Biochemist: The target is a FeoA family protein from Clostridiaceae: MKKVKLTLNHLRPGQTCVVLHIWGNKALRKRLIEMGITPGVQIKVHKYAPLGDPMELHLRGYSLAIARSAAMQIQVKILFRKKE

The starting binder is: SEEEEEEEELERIIDVLMDIIDVLQDVLDAEEEGKGEKYKKTLKRLARRFKRLINKYEVSEEFEELASDFEDFIEQGLKNAEKFAEKIVDLLV

This is the structural model for those sequences.
């Protein structure tokens, strides 16, 4: 059985997810962690910029923007239900 | 390369699944008001797109089962949209 790994880059505006894992080089991972992007955090995608980059995210009660290339390094589980 | 082509194929499949999830959320929201059926036409189009992609790329049996489940979901009047969406979520981990 093959499961498809979902990244933050795949989410549409309005969709919510939980971070499972962060790939990428050590500098990127450290920067993402410092911005509050850590395993277990819930993220809602707010908008894409008109050219598709960066993504604006809402998490932990604040908003931030990240490049789509960084979003490709963040493994997530999409949250379908409103609960979380 | 062949690995890059396979990744692009999976990306297209993921994109359709994310579109389906969006519409399923709309179905659930509308069903609280008894209006979920208005999304049936949109879901039929997405099911055809999904089926074309999984047939073209010879993907795993789980995708084929999901496509069959999707058609059944539509034929049964969009019942239990939450449970169908969970099948998609479970595949995208």
């Amino acid at each position: 059985m093959k499961k498809v790994k979902l990244t933050l880059n795949h989410l549409r505006p309005g969709q919510t997810c939980v971070v499972l894992h962060i790939w990428g080089n050590k500098a990127l991972r450290k920067r993402l962690i410092e911005m509050g992007i850590t395993p277990g955090v819930q993220i809602k995608v707010h908008k894409y910029a008109p050219l598709g980059d960066p993504m604006e995210l809402h998490l932990r009660g604040y908003s931030l923007a990240i490049a789509r290339s960084a979003a490709m390094q963040i493994q997530v589980k999409i949250l379908f239900r409103k609960k979380e | 390369s062949e690995e890059e082509e396979e990744e692009e194929e999976l990306e297209r499949i993921i994109d359709v699944l994310m579109d389906i999830i969006d519409v399923l959320q709309d179905v659930l929201d509308a069903e609280e008001e008894g209006k979920g059926e208005k999304y049936k036409k949109t879901l039929k189009r997405l099911a055809r797109r999904f089926k074309r992609l999984i047939n073209k790329y010879e993907v795993s049996e789980e995708f084929e089962e999901l496509a069959s489940d999707f058609e059944d979901f539509i034929e049964q009047g969009l019942k239990n949209a939450e449970k169908f969406a969970e099948k998609i979520v479970d595949l995208l981990v």

Structural biologist: All structures and outcomes here are computed rather than measured, so real binding may differ.

Biochemist: The first round changes the binder's Leu10 to Phe and Glu11 to Leu. Leu10 touches the target's Val4, and Glu11 hydrogen-bonds to its His10. What happens?

Structural biologist: The design ranks worse. Phe10 still meets Val4, but Leu11 cannot make the side-chain hydrogen bond and leaves His10, a plausible cost.

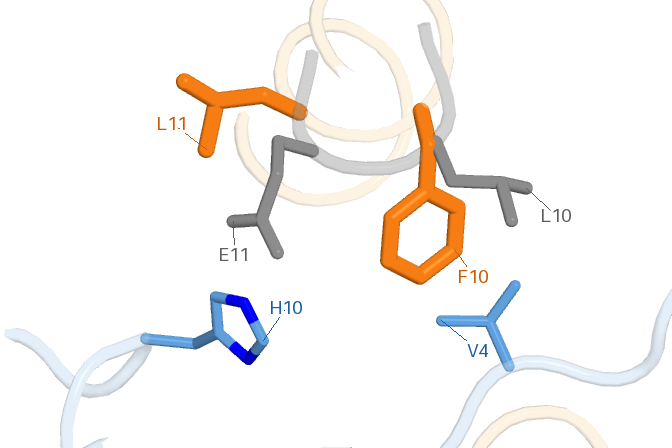
Leu10 to Phe and Glu11 to Leu near target Val4 and His10, with old side chains gray, new ones orange and target residues blue. In every panel, a dashed line is a polar contact in that particular model; only those that persist from model to model count as bonds in the text.

Biochemist: What about Met18 to Trp and Asp19 to Trp? In the binder's first helix, Met18 lies against target Leu6, Leu11, Arg12 and Ile78, while Asp19 forms a salt bridge with Arg12.

Structural biologist: Computed binding drops sharply, and no reliable complex emerges. The bulky rings may simply not fit.

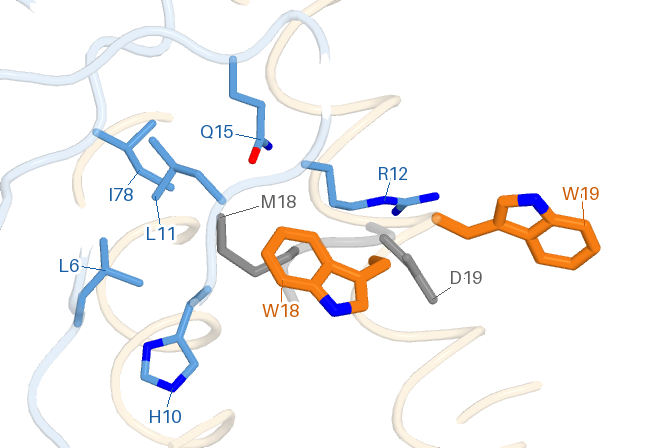
Met18 to Trp and Asp19 to Trp near target Leu6, Arg12 and Ile78.

Biochemist: And Leu24 to Phe, Leu28 to Ala and Glu86 to Gln? Both leucines touch target Phe80; Glu86 has no steady partner.

Structural biologist: It ranks about level, so the parent sequence stays. Phe24 and Ala28 both still reach Phe80, suggesting some freedom of size here.

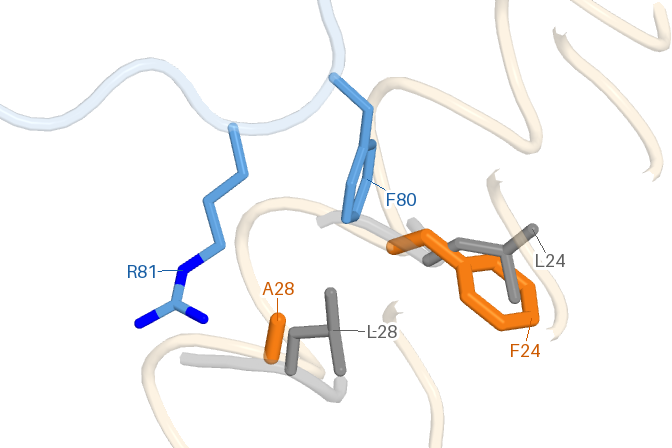
Leu28 to Ala and Leu24 to Phe near target Phe80 and Arg81.

Biochemist: Next come Met18 to Asp, at that Leu6 and Ile78 patch of the target, and Phe63 to Ser, in the third helix against target Val4.

Structural biologist: That is far inferior by the score, with no dependable placement of the binder. Both edits put small polar groups against greasy surface, which probably hurts.

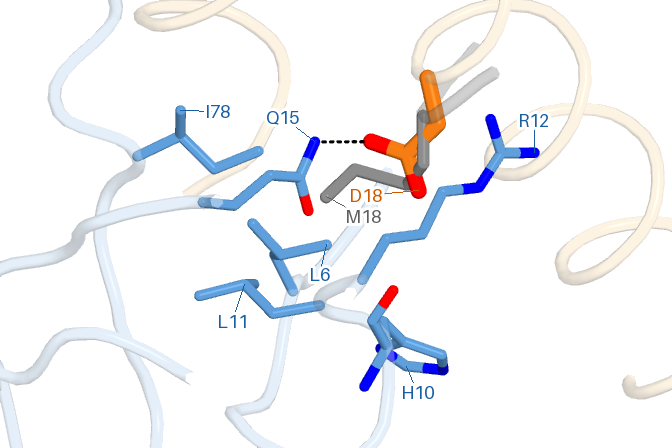
Met18 to Asp near target Leu6, Leu11 and Ile78.

Biochemist: How do Leu28 to Gln and Leu91 to Phe fare? Leu28 touches target Phe80, and Leu91, in the fourth helix, pairs its backbone with target Val4.

Structural biologist: The design ranks better and becomes the parent sequence. Gln28 keeps Phe80 and reaches target Lys83, while Phe91 only grazes Val4. A polar side chain may suit that lysine's surroundings, but neither edit is isolated.

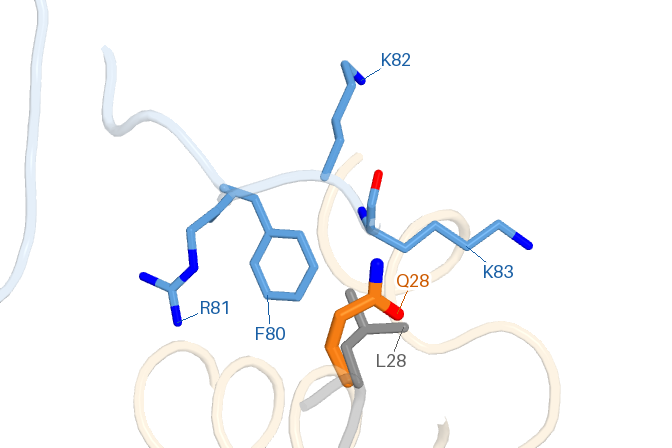
Leu28 to Gln near target Phe80 and Lys83.

Biochemist: Now Met18 to Glu, Ile21 to Val and Leu92 to Asp. Met18 and Ile21 share target Ile78, and Leu92 covers target Val4 and Leu6.

Structural biologist: Computed binding goes down steeply, and the docking becomes uncertain. Burying acids against hydrophobic residues is the likely problem.

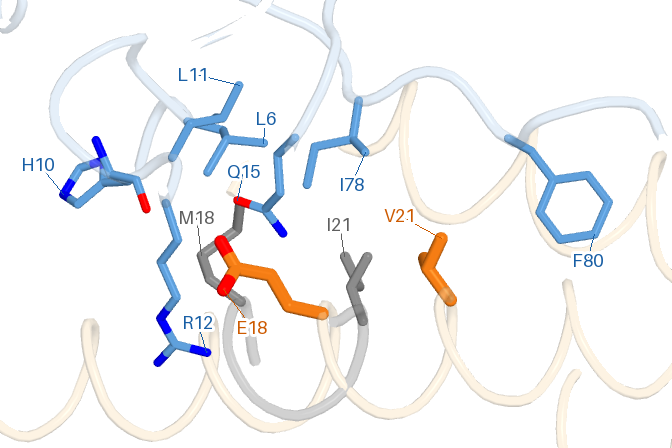
Met18 to Glu and Ile21 to Val near target Leu6 and Ile78.

Biochemist: What of Glu32 to Leu, Glu82 to Ile and Phe91 to Tyr? On the target, Glu32 brushes Lys83, Glu82 touches Phe80 and Lys82, and Phe91 brushes Val4.

Structural biologist: It ranks far worse. Ile82 keeps Phe80 but loses the lysine, and binder Met18 lets go of target Arg12 and Gln15. Removing acids near a basic stretch may contribute.

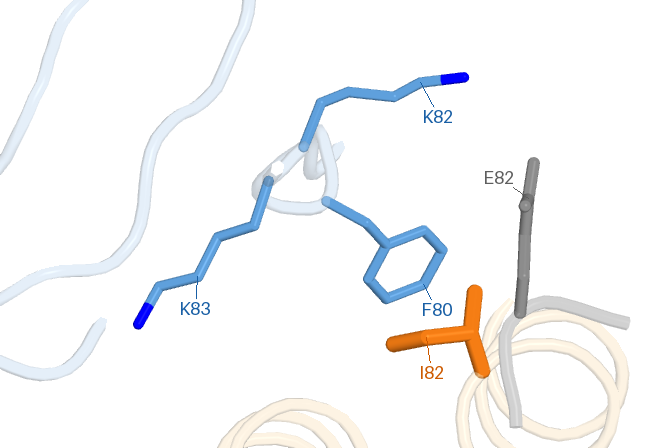
Glu82 to Ile near target Phe80, Lys82 and Lys83.

Biochemist: Then Asp15 to Asn, Ser60 to Gly and Leu92 to Met? Asp15 has a salt bridge and a backbone hydrogen bond with target Arg12, loop residue Ser60 skims target Met1, and Leu92 touches target Val4 and Leu6.

Structural biologist: This is superior by the score, and all three edits carry forward. Met92 keeps its packing and adds a backbone hydrogen bond with Leu6. Asn15 retains the hydrogen bond, binder Asp22 picks up the salt bridge, and Gly60 has no steady partner. Flexible methionine may let the chain settle closer.

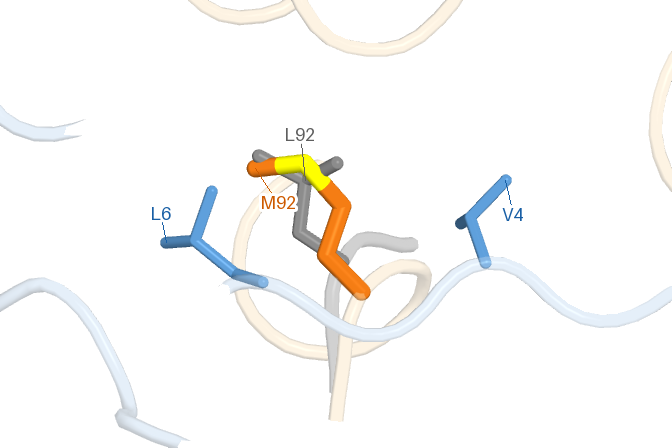
Leu92 to Met near target Val4 and Leu6.

Biochemist: Consider Asp22 to Val and Val89 to Arg. Asp22 bonds to target Arg12 and Gln15; Val89 rests on target Lys77 and Ile78.

Structural biologist: Computed binding falls a long way. Val22 touches Arg12 without either polar bond, and Arg89 brings positive charge beside Lys77. Either could be responsible.

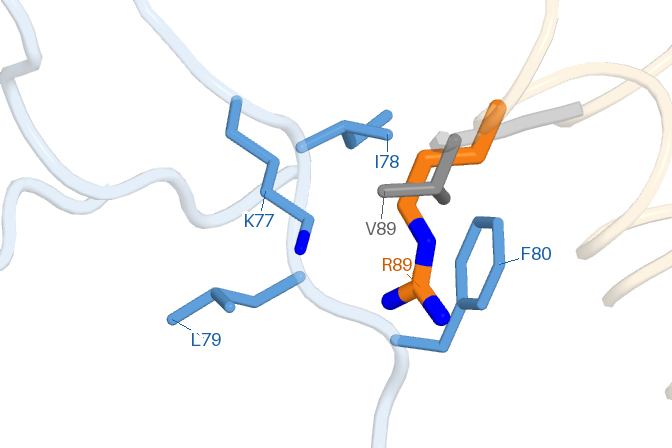
Val89 to Arg near target Lys77, Ile78 and Phe80.

Biochemist: And Leu24 to Tyr with Glu86 to Asp? Leu24 sits on target Phe80, which Glu86 only skims.

Structural biologist: The result is far inferior by the score. Both keep those contacts, but binder Gln25 loses target Arg81 and Gln28 loses Phe80. Phenylalanine was tolerated at 24, so ring size alone is an unlikely explanation.

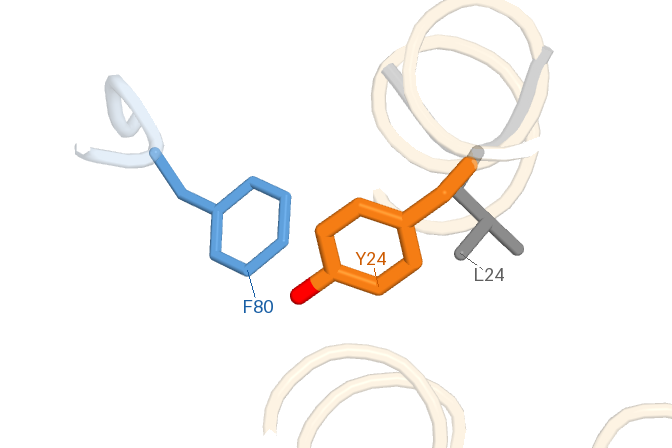
Leu24 to Tyr near target Phe80.

Biochemist: What about Met18 to Ile and Asp90 to Tyr? Met18 now touches target Leu6, Leu11 and Ile78; Asp90 grazes target Lys77.

Structural biologist: Computed binding is about unchanged, and neither edit is kept. Ile18 holds Leu6 and Tyr90 reaches target Met1 and Lys3, but binder Asp22 loses its polar bonds. Gains and losses may cancel.

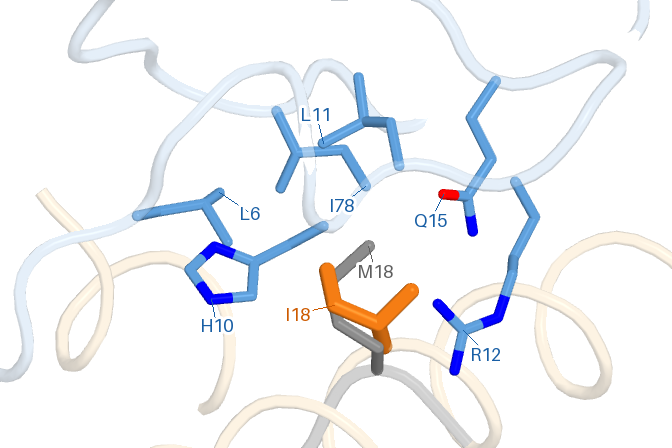
Met18 to Ile near target Leu6, Arg12 and Gln15.

Biochemist: Next, Ile14 to Val and Phe63 to Trp. Both touch target Val4, with Ile14 also on His10 and Phe63 on Lys2.

Structural biologist: That ranks worse. Val14 keeps its partners and Trp63 hydrogen-bonds to the Lys2 backbone, but binder Phe91 loses Val4. The altered shapes may disturb packing around that valine.

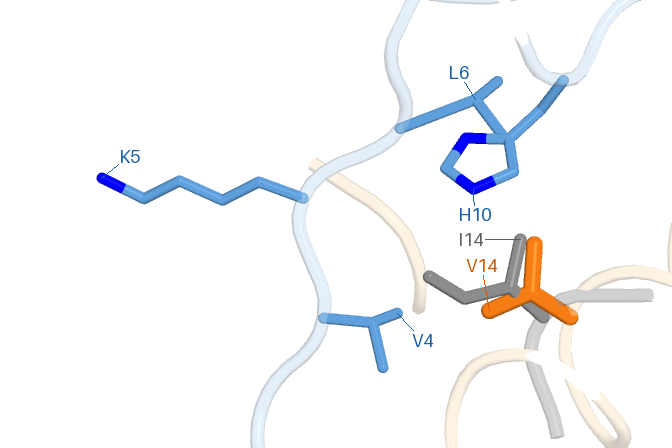
Ile14 to Val near target Val4 and His10.

Biochemist: And Leu10 to Ala with Met18 to Leu? Leu10 lightly touches target Lys2, Lys3 and Val4, and Met18 lies on target Leu6, Leu11 and Ile78.

Structural biologist: Computed binding goes up, making this the parent sequence. Leu18 contacts target Leu6 and His10. Target Met1 now lies against binder Ala10 and Ile13, and forms backbone hydrogen bonds with binder Glu58 and Gly60. Alanine may make room for it, though the edits come as a pair.

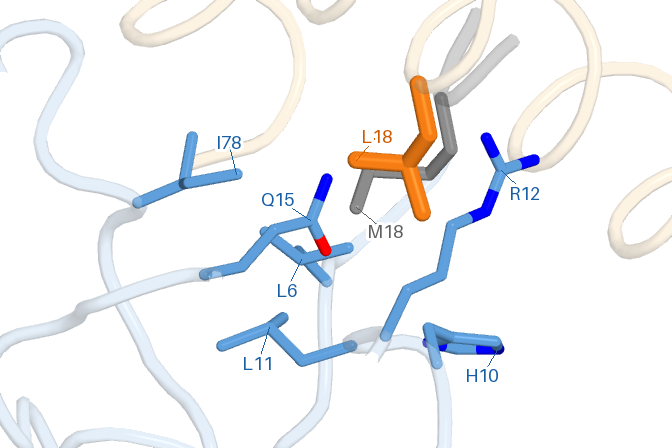
Met18 to Leu near target Leu6 and His10.

Biochemist: How about Ile14 to Trp and Phe63 to Leu? Ile14 touches target Val4 and His10; Phe63 now spans target Met1 through Val4.

Structural biologist: It is inferior by the score. Trp14 reaches target Met1, Leu6 and His10, but binder Leu18 loses Leu6, and Leu63 hardly meets Met1. Crowding and lost ring packing are both plausible.

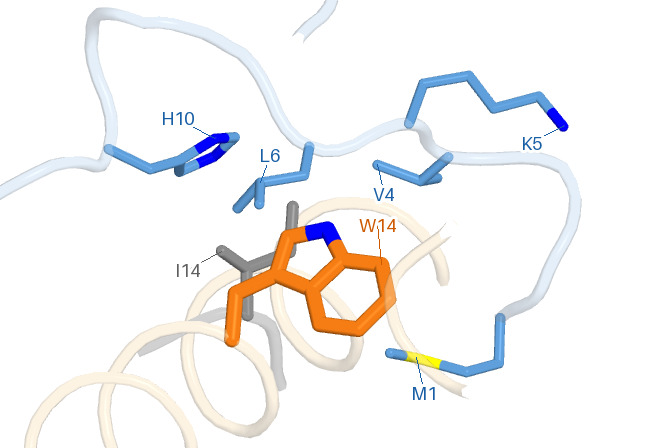
Ile14 to Trp near target Met1, Leu6 and His10.

Biochemist: Then Asn15 to Gly, Glu58 to Gln and Phe63 to Thr? Asn15 hydrogen-bonds to target Arg12, Glu58 to the target's Met1 backbone, and Phe63 covers that N-terminal stretch.

Structural biologist: Computed binding goes down. Gly15 keeps its bond, but Gln58, Thr63 and binder Gly60 all disengage. Threonine is probably too small to support the target's N-terminus.

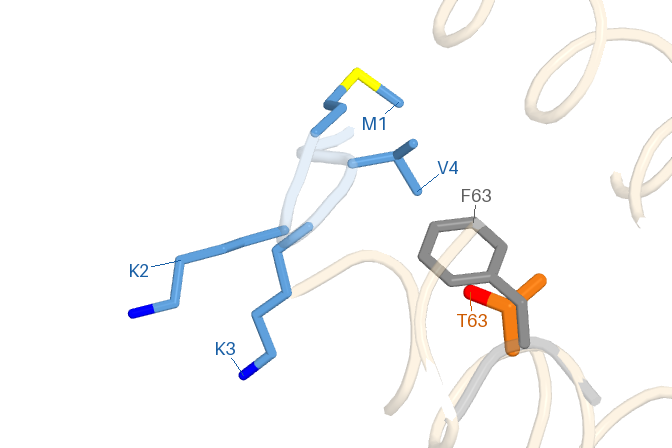
Phe63 to Thr near target Met1 through Val4.

Biochemist: What do Ile21 to Trp and Gln25 to Phe do? Ile21 brushes target Ile78 and Phe80, and Gln25 touches target Phe80 and Arg81.

Structural biologist: The design ranks far worse. Both rings touch more of the target, while binder Val93 loses a hydrogen bond to target Gln75. The contacts don't explain so large a drop.

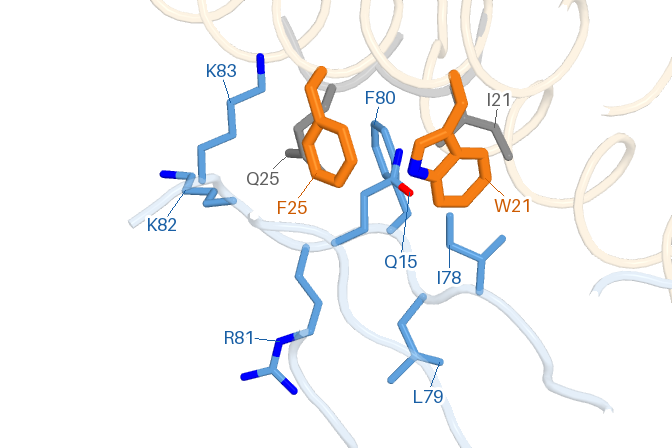
Gln25 to Phe and Ile21 to Trp near target Ile78, Phe80 and Arg81.

Biochemist: And Leu18 to Arg with Asp19 to Gln? Leu18 touches target Leu6 and His10, and Asp19 pairs with target Arg12.

Structural biologist: It ranks worse. Arg18 hydrogen-bonds to the His10 backbone but sits close to Arg12, which loses its salt bridges to binder positions 19 and 22. Charge repulsion probably contributes.

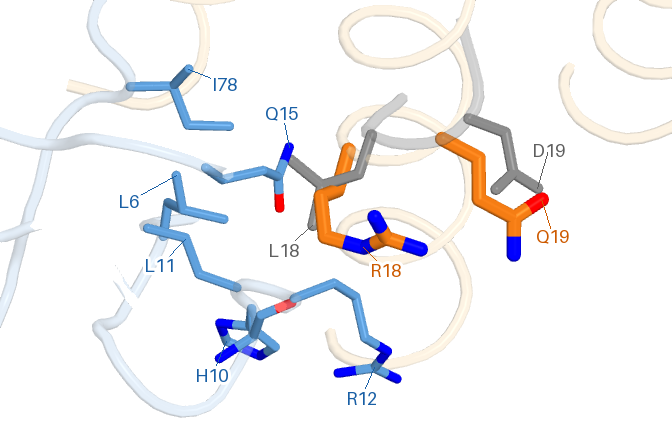
Leu18 to Arg and Asp19 to Gln near target His10, Arg12 and Gln15.

Biochemist: What about Asp19 to Tyr and Glu86 to Asp? Asp19 has that salt bridge to target Arg12, and Glu86 grazes target Phe80.

Structural biologist: Computed binding goes down. Neither new residue finds a steady partner, and binder Asn15 also releases Arg12. Losing the charge pair is the likeliest cause.

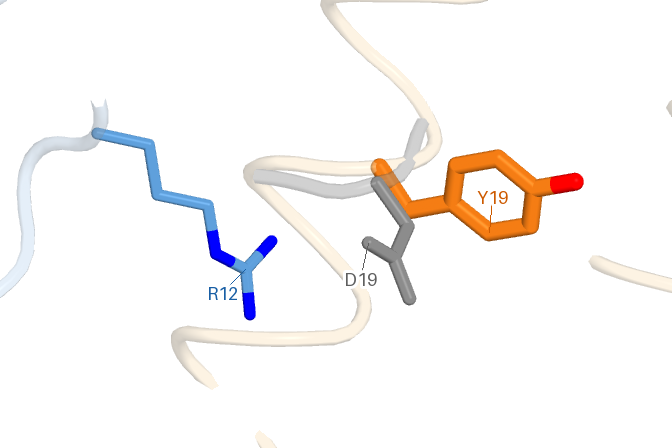
Asp19 to Tyr near target Arg12.

Biochemist: Which design comes out best overall?

Structural biologist: The one carrying Leu10 to Ala, Asp15 to Asn, Met18 to Leu, Leu28 to Gln, Ser60 to Gly, Leu91 to Phe and Leu92 to Met. It ranks far better than the start, with a confidently predicted interface: SEEEEEEEEAERIINVLLDIIDVLQDVQDAEEEGKGEKYKKTLKRLARRFKRLINKYEVGEEFEELASDFEDFIEQGLKNAEKFAEKIVDFMV

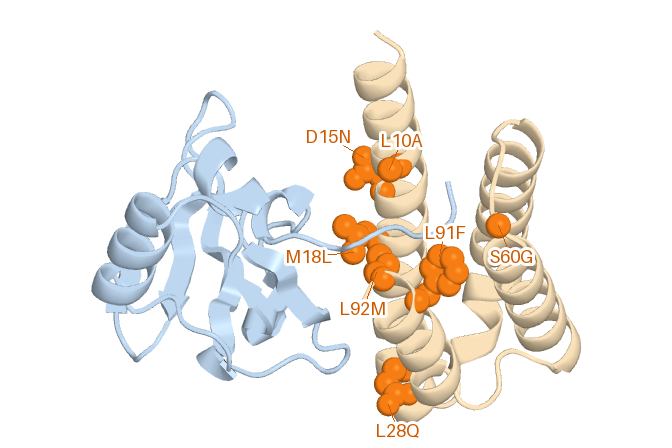
The final complex, with the target pale blue, the binder pale orange and side chains that differ from the start as orange spheres.

Biochemist: So what does this target want from a binder?

Structural biologist: The predictions favor medium-sized hydrophobic residues at binder positions 14, 18 and 92, over the target's Val4, Leu6 and His10, with Glu11 hydrogen-bonding to that histidine. They favor a small residue at 10 and phenylalanine at 63, where the target's N-terminus settles, and aspartates at 19 and 22 facing its Arg12. Around target Phe80, they prefer Leu24 flanked by polar Gln25, Gln28 and Glu82, with Val89 on the neighboring strand.

They disfavor charge at 18, 89 or 92, tryptophan at 14, 18 or 21, and replacing Phe63 or Asp19. Since edits always come in groups, these preferences are inferences, and extra contacts alone do not ensure better predicted binding.